Side-chain replacements in a minibinder against a G39P N-terminal domain-containing protein

The target is the replicative helicase inhibitor G39P N-terminal domain-containing protein from Pseudomonadota.

Target sequence: MSQYRNELLRNAERITRLHQRINETFPFRGENNEKLKEWEEACRTFHQEYDKLAFPGGLEGAYERILDGDTDAMEAAICFLECRPYFFRSGYMFKDILRIANRAPLTPDQRTRYQKVRSAFEAYKASRTATE

Starting binder sequence: PSRETIKRGRKVAHDAMWLFAMDPGPPPKYSPAVRRELRADVRENLAGFTDDELRAALALLEEHQADGGDDDPDEAATVAMIAEIIREVLAERA

The predicted pose of the binder on its target:
């Protein structure tokens, strides 16, 4: 069983639902005070939960933990790159983690898995350039 | 830049991107009024950061753009818009 795969995917679904709630309430926020409060609550909930959901152990300080060789953070980073969860800013995070994990003191297994993801990403970029 | 300044630069980019979560759609699809309000909110958020922190954020965003391979053109447009606003703020402070 992947140590972080289920957590990453479950949390990505939660972030996505919270973001959808913001989108659902946004058009009506100017109608009356009740609708304004619904939108404000959706935004507040998203803001309160995003950090703890976006990366195992929380997004705050995550990149420093990876660079410093924290065992759980490094494995979570490699799992993130492998399963590539989809949620608000996940594409931005993927590229950040790809750069940061390269500089981390990965184990030989993690380095092999990293290189597989890196090679796939470079191939993806090359295929996009060829179709343009 | 110091490790702490780079961490603060990531916070600059993170906080600016948060403002985009509150509105539906990517930057090119915003109404002119929503776009103006969003730009003002980003600029207000940036006012609390030092020039060095803003430069660190800009460097990170520019590296992100240079990496390419964006799956979501709307996310790429958000990064570009934030980078442009940071350049404007830094130019105004010069």
């Amino acid at each position: 069983m992947s140590q972080y795969r289920n957590e990453l995917l479950r949390n990505a679904e939660r972030i996505t639902r919270l973001h959808q709630r913001i989108n659902e309430t946004f058009p009506f926020r100017g109608e009356n005070n009740e609708k304004l409060k619904e939108w404000e609550e959706a935004c507040r909930t998203f803001h309160q939960e995003y950090d703890k959901l976006a990366f195992p152990g929380g997004l705050e300080g995550a990149y420093e933990r990876i660079l410093d060789g924290d065992t759980d953070a490094m494995e979570a980073a490699i799992c993130f790159l492998e399963c590539r969860p989809y949620f608000f800013r996940s594409g931005y995070m993927f590229k950040d983690i790809l750069r940061i994990a390269n500089r981390a003191p990965l184990t030989p297994d993690q380095r092999t898995r990293y290189q597989k993801v890196r090679s796939a990403f470079e191939a993806y970029k090359a295929s996009r350039t060829a179709t343009e | 830049p110091s490790r702490e300044t780079i961490k603060r630069g990531r916070k600059v980019a993170h906080d600016a991107m948060w403002l985009f979560a509150m509105d539906p759609g990517p930057p090119p699809k915003y109404s002119p009024a929503v776009r103006r309000e969003l730009r003002a909110d980003v600029r207000e958020n940036l006012a609390g950061f030092t020039d060095d922190e803003l430069r660190a954020a800009l460097a990170l965003l520019e590296e992100h753009q240079a990496d390419g391979g964006d799956d979501d053109p709307d996310e790429a447009a958000t990064v570009a818009m934030i980078a442009e606003i940071i350049r404007e703020v830094l130019a105004e402070r010069a």

All structures and binding effects described here come from computation rather than measurement.

The starting binder is the first parent, and its first variant has glutamine in place of Asp67 and alanine in place of Glu75. Asp67 forms a salt bridge with target Arg99, while Glu75 lies against target Arg89, Gly91 and Tyr92 and hydrogen-bonds to the backbone there. The variant shows far poorer predicted binding. No reliable pose emerges, and either lost polar contact could be responsible.

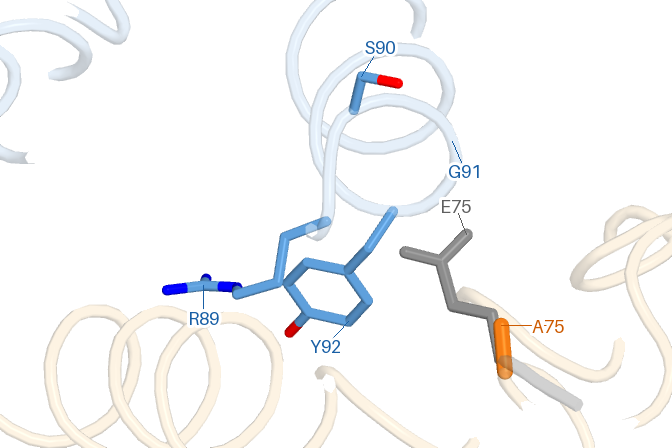
Alanine in place of Glu75, overlaid on the parent's pose, with the old side chain gray, the new one orange and target Arg89 to Tyr92 blue. Here and below, any dashes link polar atoms that lie close in one sampled model; the text follows the consensus of the predictions, so the two can differ.

Next come tyrosine in place of Asp71 and leucine in place of Asp72, both in a loop. Asp71 pairs with target Arg84, and Asp72 grazes target Tyr86. This variant is expected to bind far more weakly than the parent. It cannot be placed with confidence, perhaps because bulky, uncharged side chains suit this polar loop poorly.

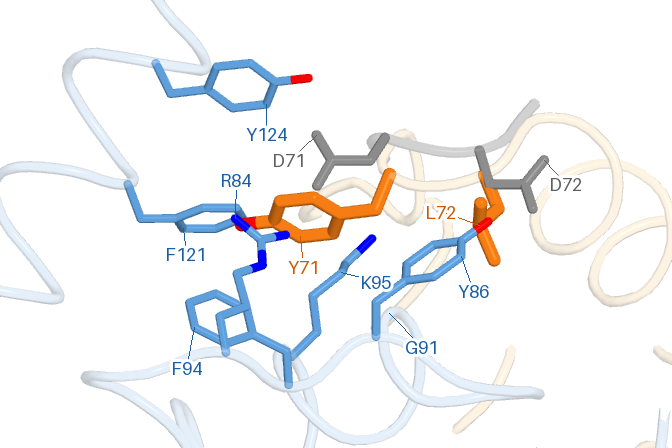
Tyrosine and leucine in place of Asp71 and Asp72, overlaid on the parent's pose near target Arg84, Tyr86 and Tyr124.

In the first helix, phenylalanine goes in place of Met17 and serine in place of Ala21. Met17 rests on target Arg89 and Tyr92, and Ala21 on target Phe46 and Phe88. The binder bearing both is predicted to outperform the parent and becomes the new parent. Phe17 also reaches target Phe88, and Ser21 adds a hydrogen bond to target His47. Broader aromatic packing and a small, well-placed hydroxyl may both contribute.

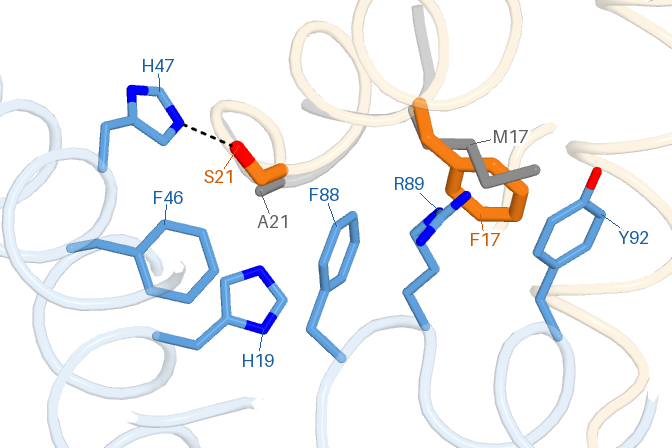
Phenylalanine and serine in place of Met17 and Ala21, with target His47, Phe88 and Tyr92.

Another variant has phenylalanine in place of both Ser21, the partner of target His47, and Gly69, a loop residue close to target Lys95 and Tyr124. Following these replacements, the target is expected to be bound far worse than by the parent. The pose is uncertain, but crowding at either site is plausible.

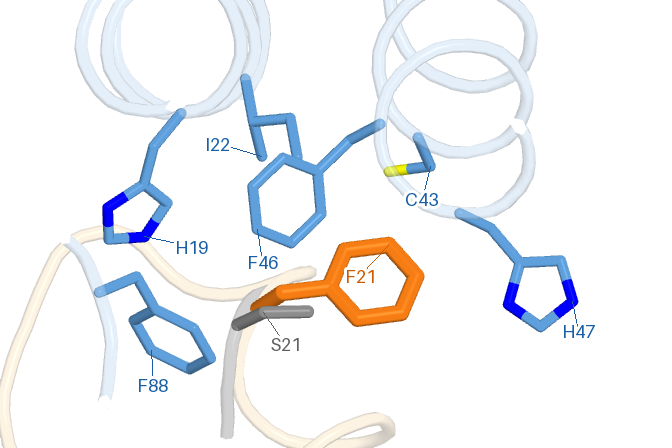
Phenylalanine in place of Ser21, with target Phe46, His47 and Phe88.

Histidine in place of Asp23 comes with lysine in place of Leu60. Asp23, in a loop, touches target Phe26, and Leu60, in the third helix, skims target Tyr92. The variant shows much poorer computed binding. The pose shifts and neither new residue holds a steady contact, leaving the cause unclear.

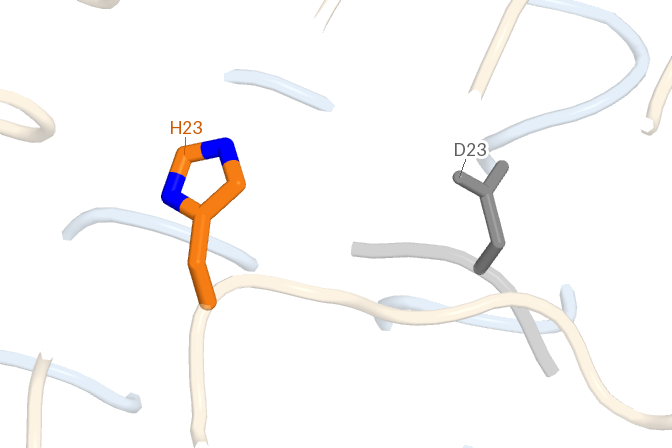
Histidine in place of Asp23, with the parent overlaid on the variant's pose.

Tyrosine in place of Asp23, beside target Phe26, is paired with serine in place of His64, which contacts target Tyr92, Lys95 and Asp96. This variant is predicted to bind more strongly than the parent, and both replacements are carried forward. Tyr23 offers target Phe26 an aromatic partner. Ser64 gives up the hydrogen bond to target Asp96, which now pairs with binder Arg10. The smaller residue may make room for that arginine, though neither replacement can be credited alone.

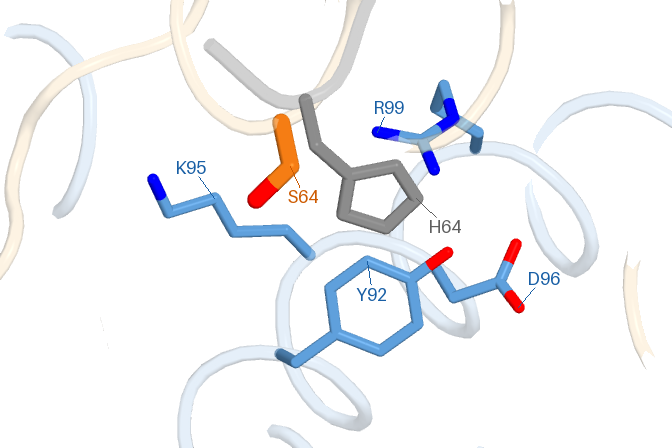
Serine in place of His64, with target Tyr92, Lys95 and Asp96.

Next are tyrosine in place of Met22, which lies against target Trp39, Cys43 and His47, and glycine in place of Pro24, which meets target Asn23 and Phe26. The binder bearing them is predicted to perform like the parent, which is retained. Tyr22 gains a hydrogen bond to target His47 while Gly24 loses packing, so the effects may cancel.

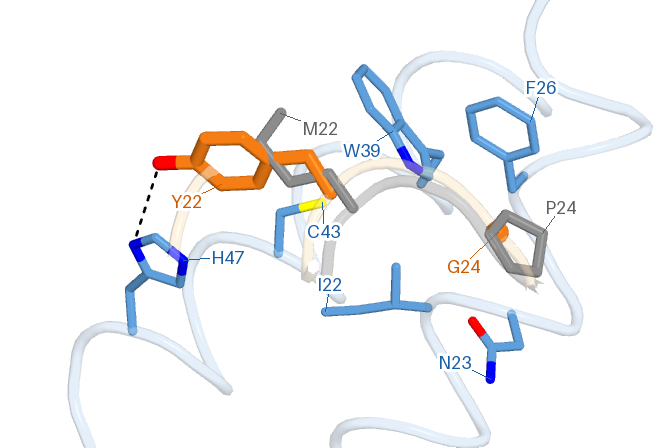
Tyrosine and glycine in place of Met22 and Pro24, with target Phe26, Trp39 and His47.

Asparagine goes in place of both Arg10 and Asp67, which form salt bridges with target Asp96 and Arg99, respectively. After this change, the target is expected to be bound far worse. Asn10 makes only glancing contacts, and Asn67 hydrogen-bonds to target Lys125. Losing one or both charge pairs is the likely cost.

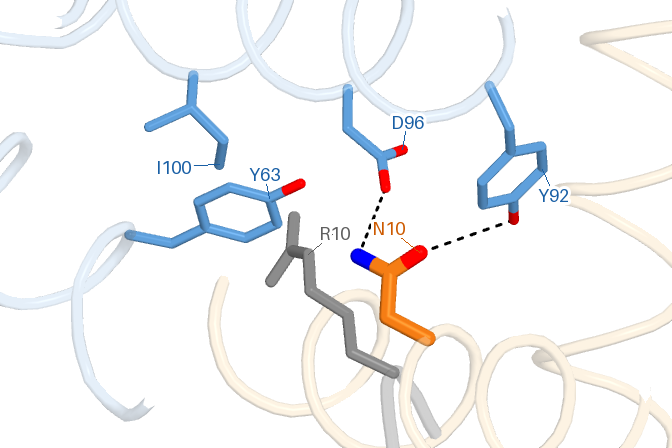
Asparagine in place of Arg10, with target Tyr63, Asp96 and Ile100.

Phenylalanine in place of Ser21 now appears alone, where the serine meets target Phe46, His47 and Phe88. The variant shows poorer predicted binding. The ring reaches target Ile22 and Cys43, but the hydrogen bond to His47 disappears. Extra packing apparently does not repay the added bulk and lost hydroxyl.

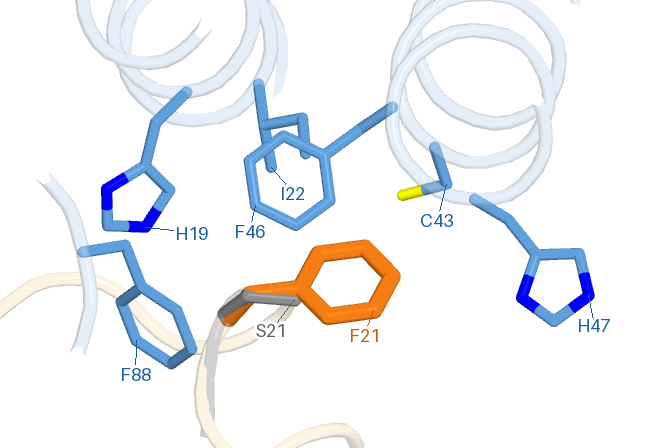
Phenylalanine in place of Ser21, with target Ile22, Cys43 and His47.

Leucine in place of Arg10 alters a residue that lies along target Tyr63 and Ile100 and pairs with Asp96. This variant is expected to bind far more weakly than the parent. Of those partners, leucine keeps only Tyr63. As the sole replacement, it suggests that arginine's reach and positive charge matter greatly.

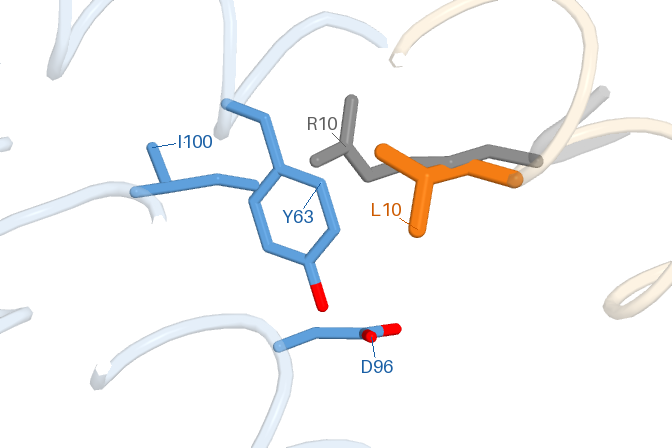
Leucine in place of Arg10, with target Tyr63, Asp96 and Ile100.

Glutamine in place of Glu63 accompanies isoleucine in place of Gly68. Glu63 pairs with target Arg99, and the Gly68 backbone hydrogen-bonds to target Lys95. The binder bearing both is predicted to underperform the parent by a wide margin. Both interactions vanish, as does the salt bridge of binder Arg10. Besides the lost charge, a branched residue may distort a loop that suits glycine.

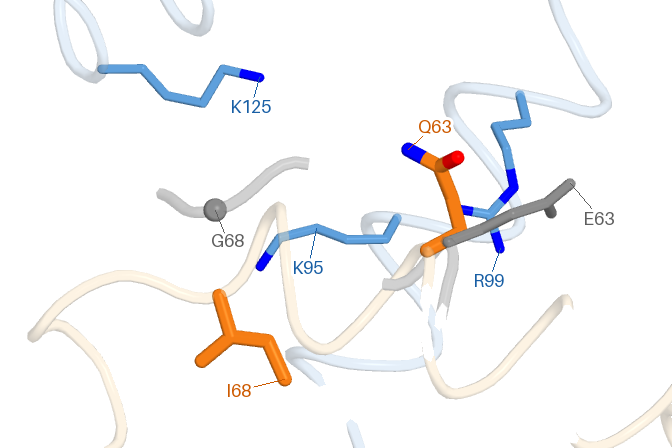
Glutamine and isoleucine in place of Glu63 and Gly68, with target Lys95 and Arg99.

Arginine goes in place of Lys7, which touches target Glu64, and isoleucine in place of Asp67, a partner of target Arg99. Following these replacements, the target is expected to be bound about as well as by the parent, so neither is kept. Arg7 preserves the lysine's contact, while Ile67 nestles against target Lys95, Arg99 and Phe121. Packing may stand in for the salt bridge here.

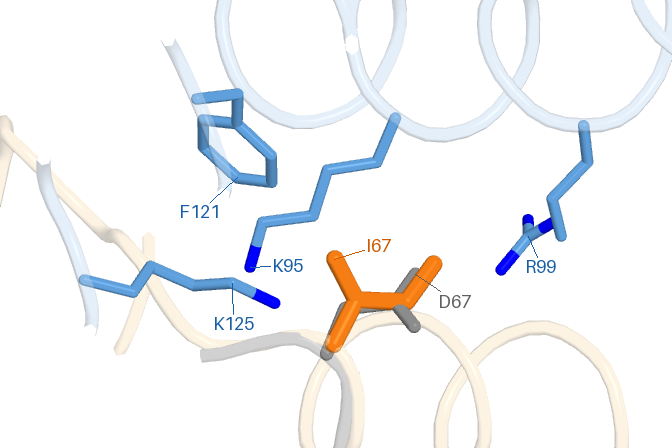
Isoleucine in place of Asp67, with target Lys95, Arg99 and Phe121.

Leucine in place of Val34 changes a second-helix residue that only brushes target Phe26. The variant shows essentially unchanged computed binding and is set aside. Leu34 makes no lasting contact, suggesting a peripheral position.

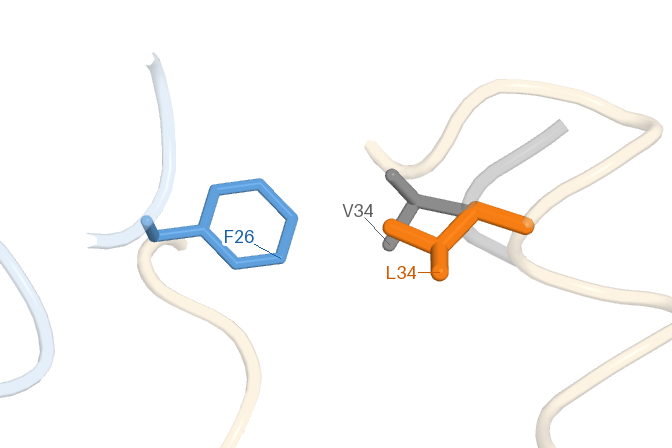
Leucine in place of Val34, with target Phe26.

Aspartate in place of Ser21 comes with tyrosine in place of Glu75. Ser21 hydrogen-bonds to target His47, and Glu75, in the fourth helix, to the target backbone from Ser90 to Tyr92. This variant is expected to bind far more weakly than the parent. It has no dependable pose, but placing a charge among aromatic rings and removing a backbone-binding carboxylate could each be costly.

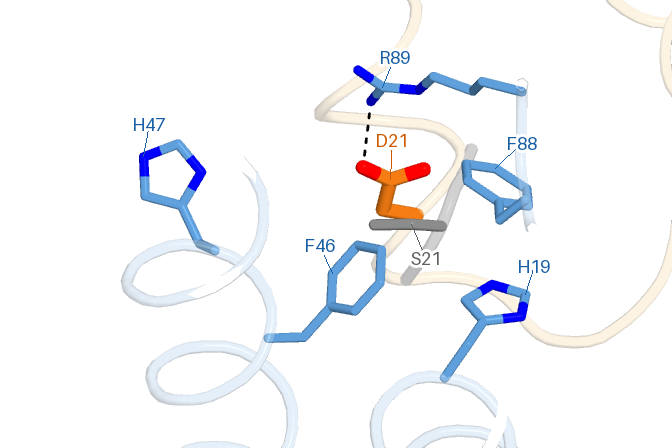
Aspartate in place of Ser21, with target Phe46, His47 and Phe88.

Methionine goes in place of Trp18, which leans on target His47. The binder bearing it is predicted to outperform the parent and becomes the new parent. Met18 contacts target His47, Tyr50 and Phe88, and its backbone hydrogen-bonds to His47. A flexible chain probably fits this aromatic surface better than a rigid indole.

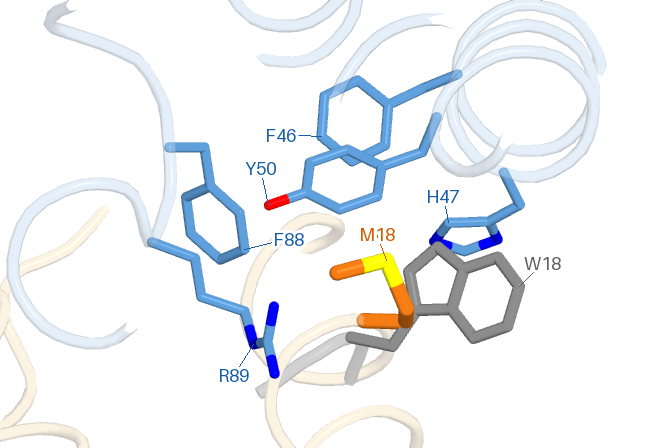
Methionine in place of Trp18, with target His47, Tyr50 and Phe88.

Isoleucine in place of Arg10 and methionine in place of Ser21 change the partners of target Asp96 and His47. With both present, the target is expected to be bound far worse than by the parent. Ile10 touches only target Tyr63, and Met21 packs without hydrogen bonding. Both echo the earlier single replacements, so the lost polar contacts probably matter.

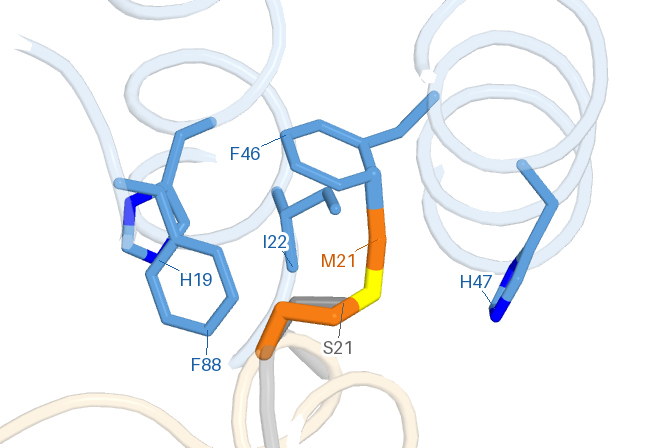
Methionine in place of Ser21, with target Ile22, Phe46 and His47.

Serine in place of Asp72 shortens a loop residue that now hydrogen-bonds to target Tyr86. The variant shows about the same predicted binding, and the parent stays. Ser72 has no stable target contact, so that bond seems to contribute little.

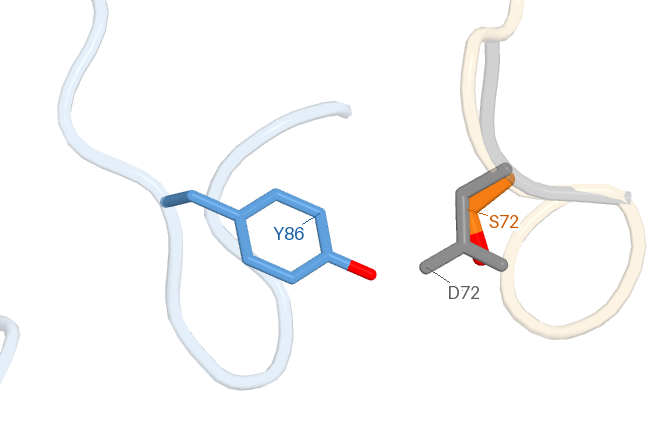
Serine in place of Asp72, with target Tyr86.

Tyrosine goes in place of Pro24, which rests on target Asn23 and Phe26, and asparagine in place of Asp71, now only loosely touching target Arg84, Tyr124 and Arg128. This variant is expected to bind on par with the parent and is not adopted. Tyr24 keeps the proline's partners and Asn71 stays marginal, suggesting some tolerance at both sites.

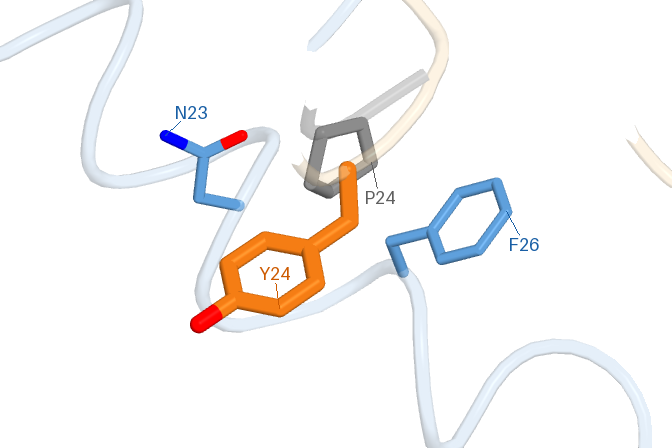
Tyrosine in place of Pro24, with target Asn23 and Phe26.

The best design overall carries Phe17, Met18, Ser21, Tyr23 and Ser64. It is predicted to bind far better than the starting binder, with a confidently modelled interface.

Final binder sequence: PSRETIKRGRKVAHDAFMLFSMYPGPPPKYSPAVRRELRADVRENLAGFTDDELRAALALLEESQADGGDDDPDEAATVAMIAEIIREVLAERA

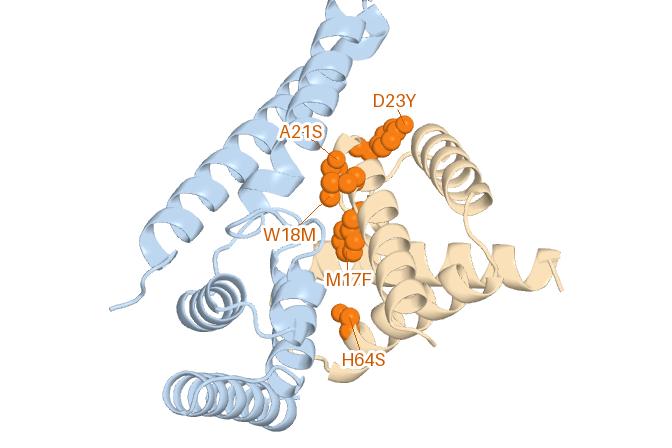
The final complex, with the target pale blue, the binder pale orange and side chains that differ from the start as orange spheres.

The predictions favor a first helix that fits the target's aromatic surface around Phe46, His47, Tyr50 and Phe88. On the binder, that means flexible methionine at 18 and small, hydrogen-bonding serine at 21, along with arginine at 10 to reach target Asp96. Single replacements support these choices, whereas aromatic residues at 17 and 23 and serine at 64 are supported only as members of pairs.

The predictions also favor keeping binder Glu75 against the target backbone, Glu63 beside target Arg99, and glycines at 68 and 69, again on paired evidence. Binder positions 7, 22, 24, 34, 67, 71 and 72 accept certain replacements without predicted gain. The changes to avoid are shorter, neutral residues at 10, bulk or probably negative charge at 21, and large hydrophobic residues in the loop from 68 to 72.